Biochemist: The target is a predicted acyltransferase from Hahella, possibly just one domain of it: MRLGAHNMEIKPYSAIHKQGCLSVFDSNLGKYFAPHEREQFSEFLNSVTQAEDNLYFVVLQEEQLVGCGGLRVHQETVYLSWGMLARTRHKTGLGEQLLRHRLKQATRLHPGKEIMIETSQHTQGFFARYGFEIEKSEIDGFGEGIDKVTMRLDQQMHSNYR

The starting minibinder has 66 residues: SEDEERREKLEEGLKEAEEALKRVKDGEKRKILKEIIESIKFYLKKGPAYYYVAESMLEDIAKLLA

In silico complex, binder last:
């Protein structure tokens, strides 16, 4: 049993969480996110509506904000949006729990829609383990040194996450 | 109904939050509290499907003021 899963809560984002989310983002700068994305993320956080097509969540562990992530619907596709964990909490099982939470919401609220993510070359292996397959890869697509890897959840995997 | 009971508790919590706002002196806490109060009002108007969001935000207010 991983200690990282104990005393964990996933709940809706609100204004109290904004600075914590930015701190989590900052812990991932360089390898996982480019500096120019910070303003984009800050503006995204201001735009969260918690409607069925624009959900955002935070991960709390022992009352500390350690992760966040959500989903956003565009036409017939659900995009997993702005998923991240504090750098010190990588590889602790929390990433799987956040992903499963988002996939559960996506498949229950938007049955029949495709599920996709745009991620980096550093994290594509994680999503591949849960049934995502690479659709496109763009060298430096998020900026110098960070590739933009577009992945789609295999259609047969949708029922596993409902 | 369960929805009516949840709405009544949310409205009571909202009134308590608005009263607490009168006593909060810290500028940053006041700003955050105002934003969360407005969000709760927004989700109450949208209806019962959003009450869980408003309930979560009342918990956030309690933590902010602790």
């Amino acid at each position: 049993m991983r200690l990282g899963a104990h005393n964990m809560e996933i709940k809706p984002y609100s204004a109290i969480h904004k600075q914590g989310c930015l701190s989590v983002f900052d812990s991932n700068l360089g390898k996982y996110f480019a500096p120019h994305e910070r303003e984009q993320f800050s503006e995204f956080l201001n735009s969260v509506t918690q409607a069925e097509d624009n959900l955002y969540f935070v991960v709390l562990q022992e009352e500390q904000l350690v992760g966040c992530g959500g989903l956003r619907v565009h036409q017939e596709t659900v995009y997993l949006s702005w998923g991240m964990l504090a750098r010190t909490r990588h590889k602790t099982g929390l990433g799987e729990q956040l992903l499963r939470h988002r996939l559960k919401q996506a498949t229950r609220l938007h049955p029949g829609k495709e599920i996709m993510i745009e991620t980096s070359q550093h994290t594509q292996g994680f999503f591949a383990r849960y049934g995502f397959e690479i659709e496109k890869s763009e060298i430096d697509g998020f900026g110098e040194g960070i590739d933009k890897v577009t992945m789609r959840l295999d259609q047969q995997m949708h029922s596993n996450y409902r | 109904s369960e929805d009516e009971e949840r709405r009544e508790k949310l409205e009571e919590g909202l009134k308590e939050a608005e009263e607490a706002l009168k006593r909060v002196k810290d500028g940053e806490k006041r700003k955050i509290l105002k934003e969360i109060i407005e969000s709760i009002k927004f989700y109450l108007k949208k209806g019962p499907a959003y009450y869980y969001v408003a309930e979560s935000m009342l918990e956030d207010i309690a933590k902010l003021l602790a």

Where does it sit?

Structural biologist: Its second and third helices cover the target's Lys11 to Ile16 stretch and Thr49 to Ala51 loop. Binder Asp60 forms a salt bridge with target Lys11, while binder Tyr52 rests on target Pro12. All structures and outcomes here are computed predictions, untested by experiment.

Biochemist: Do Tyr43Glu and Tyr50Ile together hurt binding?

Structural biologist: No, they are predicted to help greatly, and both carry forward. Glu43 still touches target Gln50 but lacks tyrosine's hydrogen bond to the Thr49 backbone. Ile50 keeps target Ala51 and adds Glu52. Elsewhere, binder Phe42, Ala49 and Tyr52 gain contacts with target Thr49, Arg108 and Phe57, respectively. The binder may seat better overall, though neither mutation can be credited alone.

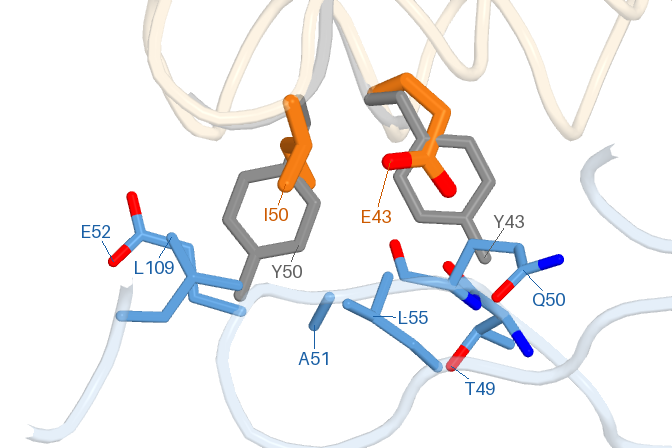
Tyr43Glu and Tyr50Ile near target Thr49 to Glu52, with the old binder laid onto the new pose, old side chains gray, new ones orange and target residues blue. Each close-up shows one of several predicted models, with close polar atoms joined by dashes; the discussion ignores those that don't recur across predictions.

Biochemist: Do Glu2Lys, Glu43Tyr and Tyr52Phe favour binding or disfavour it?

Structural biologist: They favour it in the prediction, making this the best design so far. Position 2 has no steady target contact either way. The restored Tyr43 lies against target Thr49. Phe52 gives up a hydrogen bond to target Gln105 but keeps Pro12 and Phe57, natural partners for a nonpolar ring. Binder Ser39 gains a hydrogen bond to target Thr49, and binder Phe42 takes over the target loop contacts that positions 50 and 53 lose.

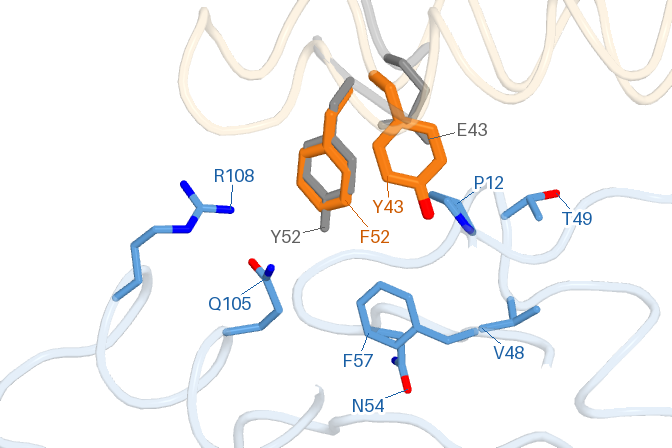
Tyr52Phe and Glu43Tyr with target Pro12, Thr49, Phe57 and Gln105.

Biochemist: Predict the consequence of Ile36Met with Phe42Tyr for target engagement.

Structural biologist: Probably much weaker engagement. Phe42 packs against target Gln50, Ala51 and Glu52, whereas Tyr42 only grazes Ala51. Met36, like isoleucine, just brushes target Ser14 and Ile16. Binder Ile32 and Glu35 lose target Ile16 and Ala15, suggesting that helix 2 accommodates the longer pair poorly.

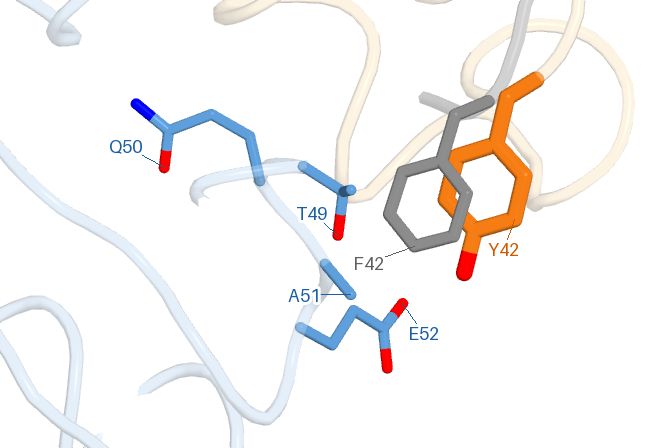
Phe42Tyr beside target Thr49 to Glu52.

Biochemist: Do Ile32Phe and Asp60Phe hurt binding?

Structural biologist: Yes, predicted binding suffers badly, and the mutant cannot be placed reliably. Ile32 normally covers target Ala15 and Ile16, while Asp60 pairs with target Lys11 and hydrogen-bonds to Ser14. Phenylalanine can make neither polar interaction, though bulk at 32 may also contribute.

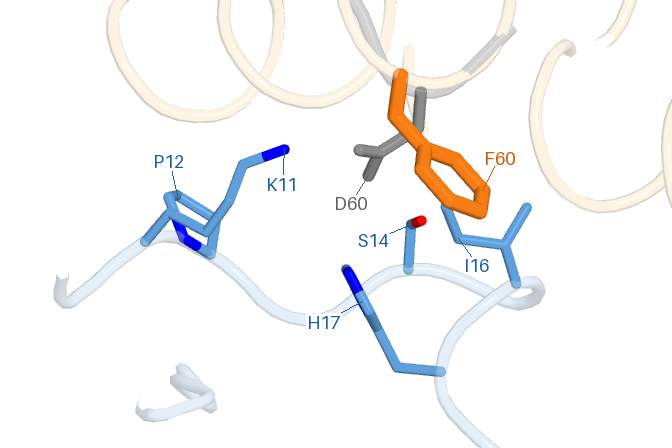
Asp60Phe laid onto the earlier pose, near target Lys11, Ser14 and Ile16.

Biochemist: Do Glu35Arg and Glu38Arg favour binding or disfavour it?

Structural biologist: They strongly disfavour it, as modelled. Glu35 rests on target Ala15, and Glu38 skims target Gln50. In the mutant the binder moves, with Arg35 brushing target Arg108 and Leu109 and Arg38 meeting target Pro111. Binder Ile32, Ser39 and Phe42 lose contacts, so two long, positive side chains seem ill suited to the original seating.

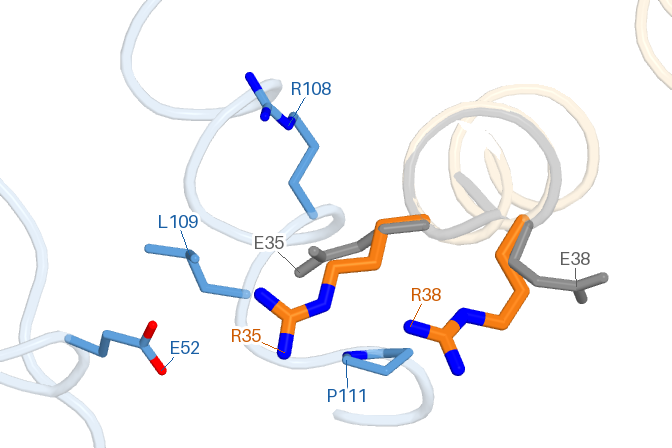
Glu35Arg and Glu38Arg near target Arg108, Leu109 and Pro111, with the old binder laid onto the new pose.

Biochemist: What should Phe52Tyr alone do to engagement?

Structural biologist: Probably weaken it greatly, with no dependable pose emerging. The only addition is a hydroxyl, which may be costly to bury where the ring meets target Pro12 and Phe57. Earlier designs do dock with tyrosine here, so the penalty may depend on its surroundings.

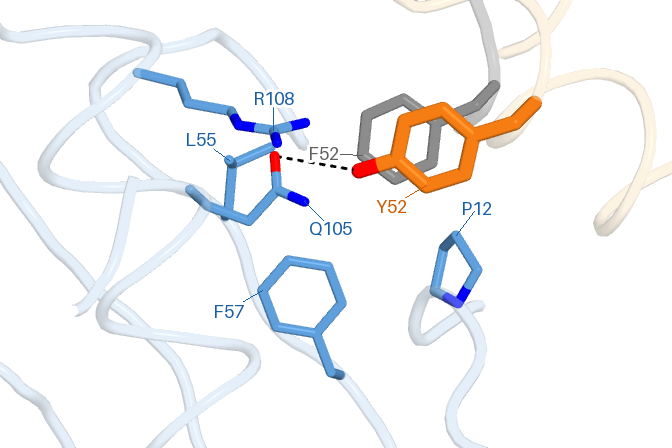
Phe52Tyr with target Pro12, Phe57 and Gln105.

Biochemist: Does Ser39Lys with Ala49Leu hurt binding?

Structural biologist: Yes, severely in the prediction, and the binder's position becomes uncertain. Ser39 ordinarily hydrogen-bonds to target Thr49, and Ala49's backbone to target Arg108. Larger side chains could obstruct either close approach, but their effects aren't separated here.

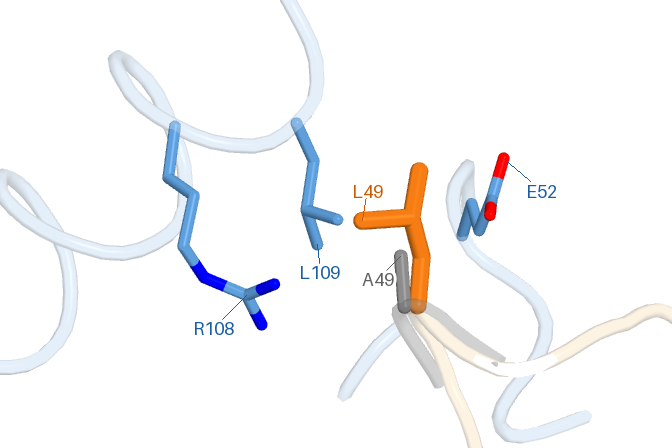
Ala49Leu near target Glu52, Arg108 and Leu109.

Biochemist: Is Phe52Trp favourable or unfavourable?

Structural biologist: Very unfavourable for computed binding, leaving no clear placement. Tryptophan is still aromatic, but its larger ring system and polar NH may not suit the space beside target Pro12 and Phe57.

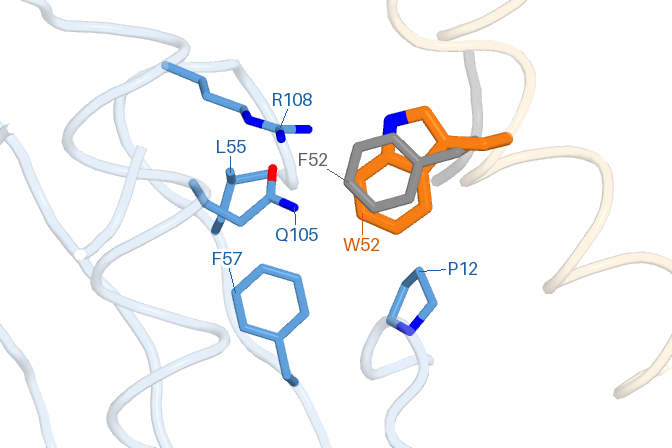
Phe52Trp with target Pro12, Leu55 and Phe57.

Biochemist: Predict the consequence of Phe42Ala for engagement.

Structural biologist: Probably little change, so Phe42 stays. Alanine trades the ring's packing on target Gln50 to Glu52 for glancing contact with Thr49 and Gln50. Binder Leu64 loses target Ile16, while binder Lys46 gains a hydrogen bond to the target's Ala51 backbone, which may compensate. A well-packed residue isn't necessarily essential.

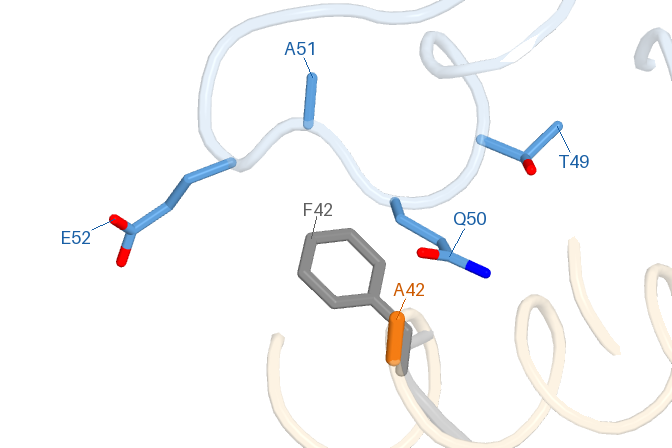
Phe42Ala beside target Thr49 to Glu52.

Biochemist: Do Phe42Ser and Tyr43Phe hurt binding?

Structural biologist: Yes, modelled binding drops sharply. Both residues leave the target's Thr49 to Glu52 loop as the binder moves. Ser42 bonds to the target's Asp154 backbone, and Phe43 meets target Thr107, Leu153 and Gln155. Since alanine is tolerated at 42, ring loss alone seems an insufficient explanation. Serine's polarity, the missing hydroxyl at 43, or both could matter.

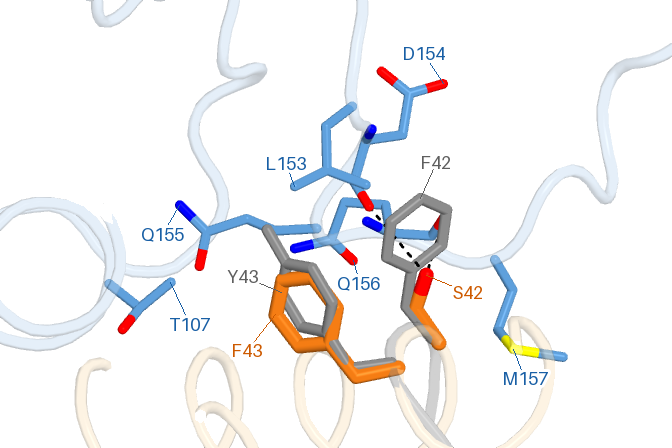
Phe42Ser and Tyr43Phe near target Thr107 and Leu153 to Met157, with the old binder laid onto the new pose.

Biochemist: Do Lys15Glu, Ile50Tyr and Phe52Tyr favour binding or disfavour it?

Structural biologist: They are predicted to disfavour it heavily. Position 15 makes no lasting target contact before or after. In a shifted pose, position 50 exchanges target Leu55 for light contact with Gln50 to Glu52, and Tyr52 keeps target Pro12 but loses Phe57. Phe52Tyr is damaging alone, so it could explain the result.

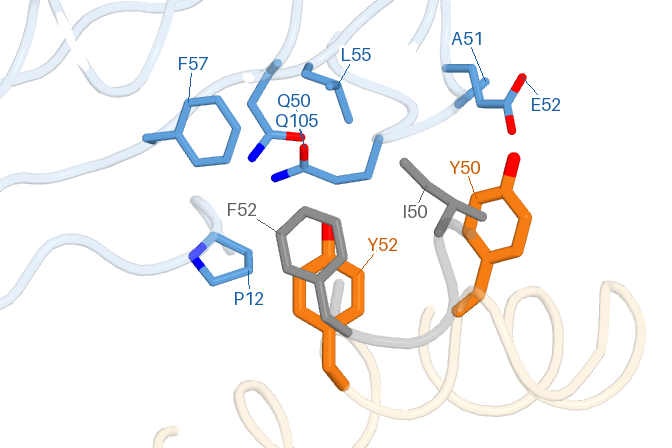
Phe52Tyr and Ile50Tyr with target Pro12, Gln50 to Glu52, Leu55 and Phe57.

Biochemist: How would Ser56Phe affect engagement?

Structural biologist: It would probably be far weaker, and no trustworthy pose appears. Ser56 hydrogen-bonds to target Lys11 and sits against Pro12. Phenylalanine removes the hydroxyl and likely crowds that close contact.

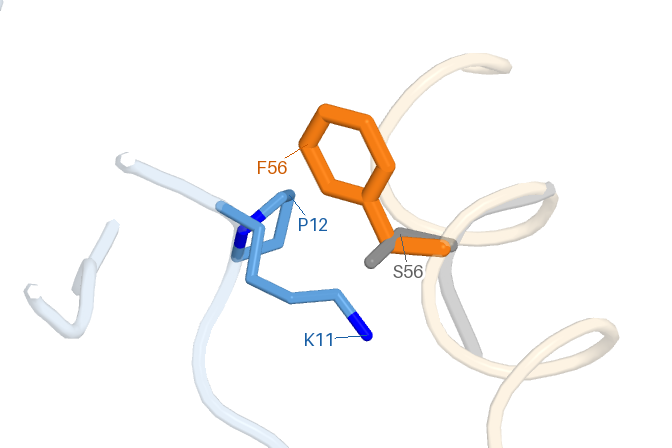
Ser56Phe laid onto the earlier pose, beside target Lys11 and Pro12.

Biochemist: Does Ile36Gln hurt binding?

Structural biologist: Yes, the predicted loss is large, with the docking unresolved. Ile36 only skims target Ser14, Ala15 and Ile16, so its contacts don't explain this. A branched, nonpolar residue here may support the binder's own helix packing.

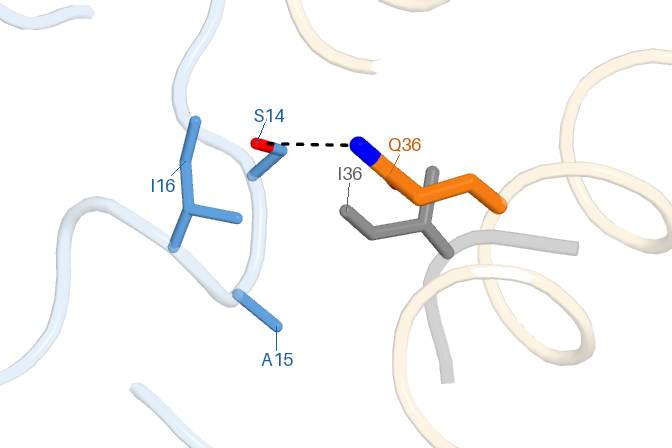
Ile36Gln near target Ser14, Ala15 and Ile16.

Biochemist: Are Phe52Trp, Ser56Glu and Glu59Lys together favourable or unfavourable?

Structural biologist: Strongly unfavourable for predicted binding, with no settled placement. Glu56 might in principle pair with target Lys11, but it replaces a compact residue already bonded there. Lys59 puts positive charge where glutamate grazes that same lysine. Phe52Trp, already harmful alone, could suffice.

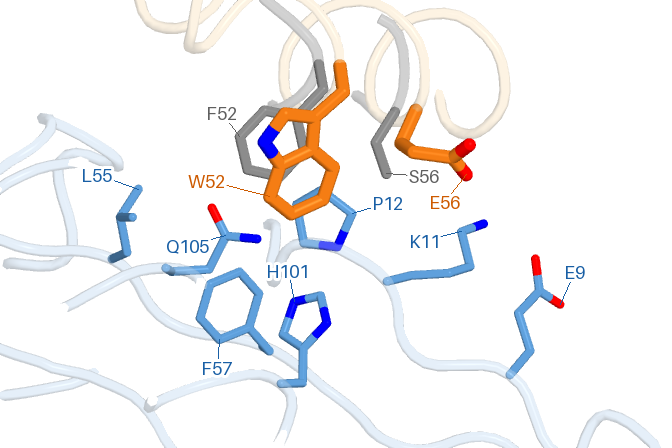
Phe52Trp and Ser56Glu with target Lys11, Pro12 and Phe57.

Biochemist: Predict what Met57Tyr does to engagement.

Structural biologist: Probably much weaker engagement, without a credible pose. Flexible Met57 touches both target Ser14 and Thr49, spanning the two sides of the site. A rigid ring may not fit between them.

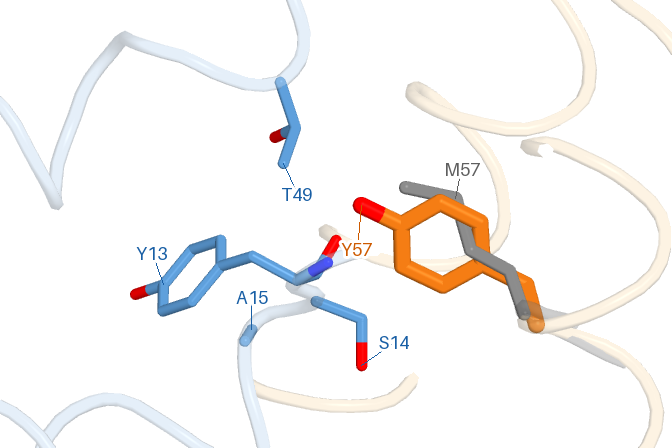
Met57Tyr laid onto the earlier pose, near target Ser14 and Thr49.

Biochemist: Does Ile50Tyr alone hurt binding?

Structural biologist: No, it is predicted to help, and it is kept. Position 50 moves from target Leu55 to Leu109, while binder Tyr43 picks up target Leu55. The longer aromatic side chain apparently lets the binder cover both leucines, a benefit hidden when it accompanies Lys15Glu and Phe52Tyr.

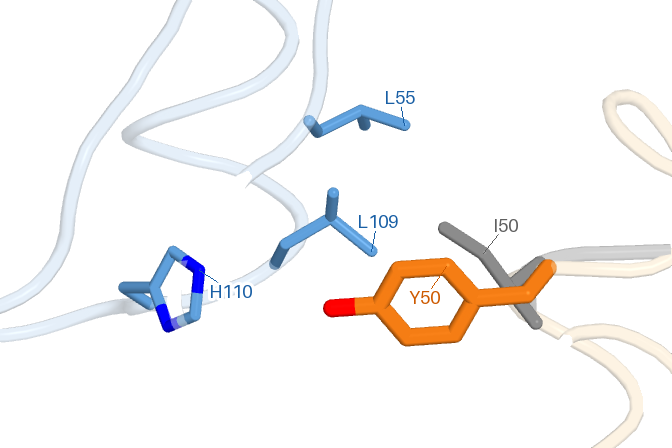
Ile50Tyr with target Leu55, Leu109 and His110.

Biochemist: Do Tyr43Gln and Phe52Glu favour binding or disfavour it?

Structural biologist: They greatly disfavour it, as computed, and the binder shifts. Gln43 bonds to the target's Thr49 backbone but loses tyrosine's packing on Thr49 and Leu55. Glu52 abandons target Pro12 and Phe57 and finds no stable partner, plausibly because charge suits that nonpolar patch poorly.

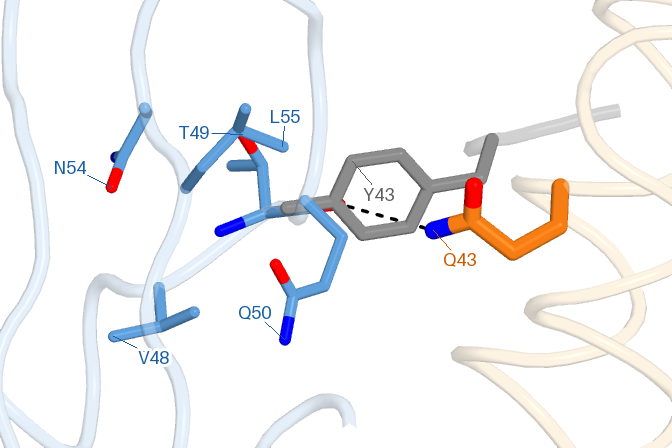
Tyr43Gln near target Thr49, Gln50 and Leu55.

Biochemist: Which design is best overall?

Structural biologist: The one produced by the lone Ile50Tyr mutation: SKDEERREKLEEGLKEAEEALKRVKDGEKRKILKEIIESIKFYLKKGPAYYFVAESMLEDIAKLLA

Its predicted binding is far better than the start's, with a confidently modelled interface. Both Tyr43 and Tyr50 have returned, so only Glu2Lys and Tyr52Phe remain. Reversing the mutation at 52 is costly, which points to that position, while Glu2Lys is never examined alone.

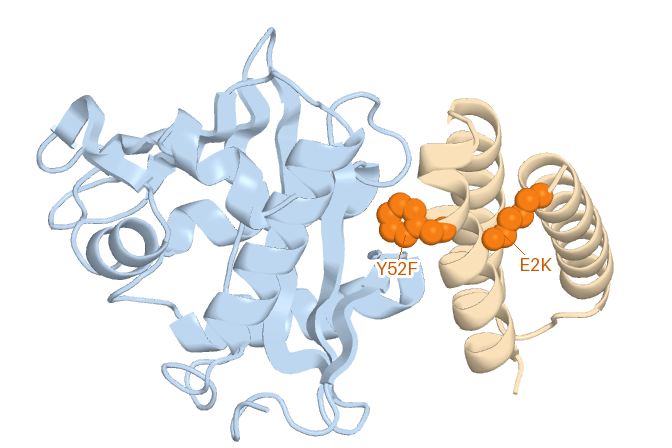
The final complex, with the target pale blue, the binder pale orange and side chains differing from the start as orange spheres.

Biochemist: So what does this target want from a binder?

Structural biologist: The predictions favour phenylalanine at binder position 52, against target Pro12 and Phe57, and tyrosine at 50, against target Leu109. In that setting binder Tyr43 covers target Thr49 and Leu55, although Glu43 with Ile50 also does well earlier. They favour small serines at 56 and 39, bonding to target Lys11 and Thr49, along with acidic Asp60, flexible Met57 and nonpolar Ile36 on the binder. The evidence for 39, 43 and 60 comes only from combined mutations, and position 42 tolerates alanine.

They argue against tyrosine or tryptophan at 52, bulky rings at 56 or 57, and glutamine at 36. Less certainly, they also discourage charge at 52, arginines at 35 and 38, and larger residues at 39 and 49.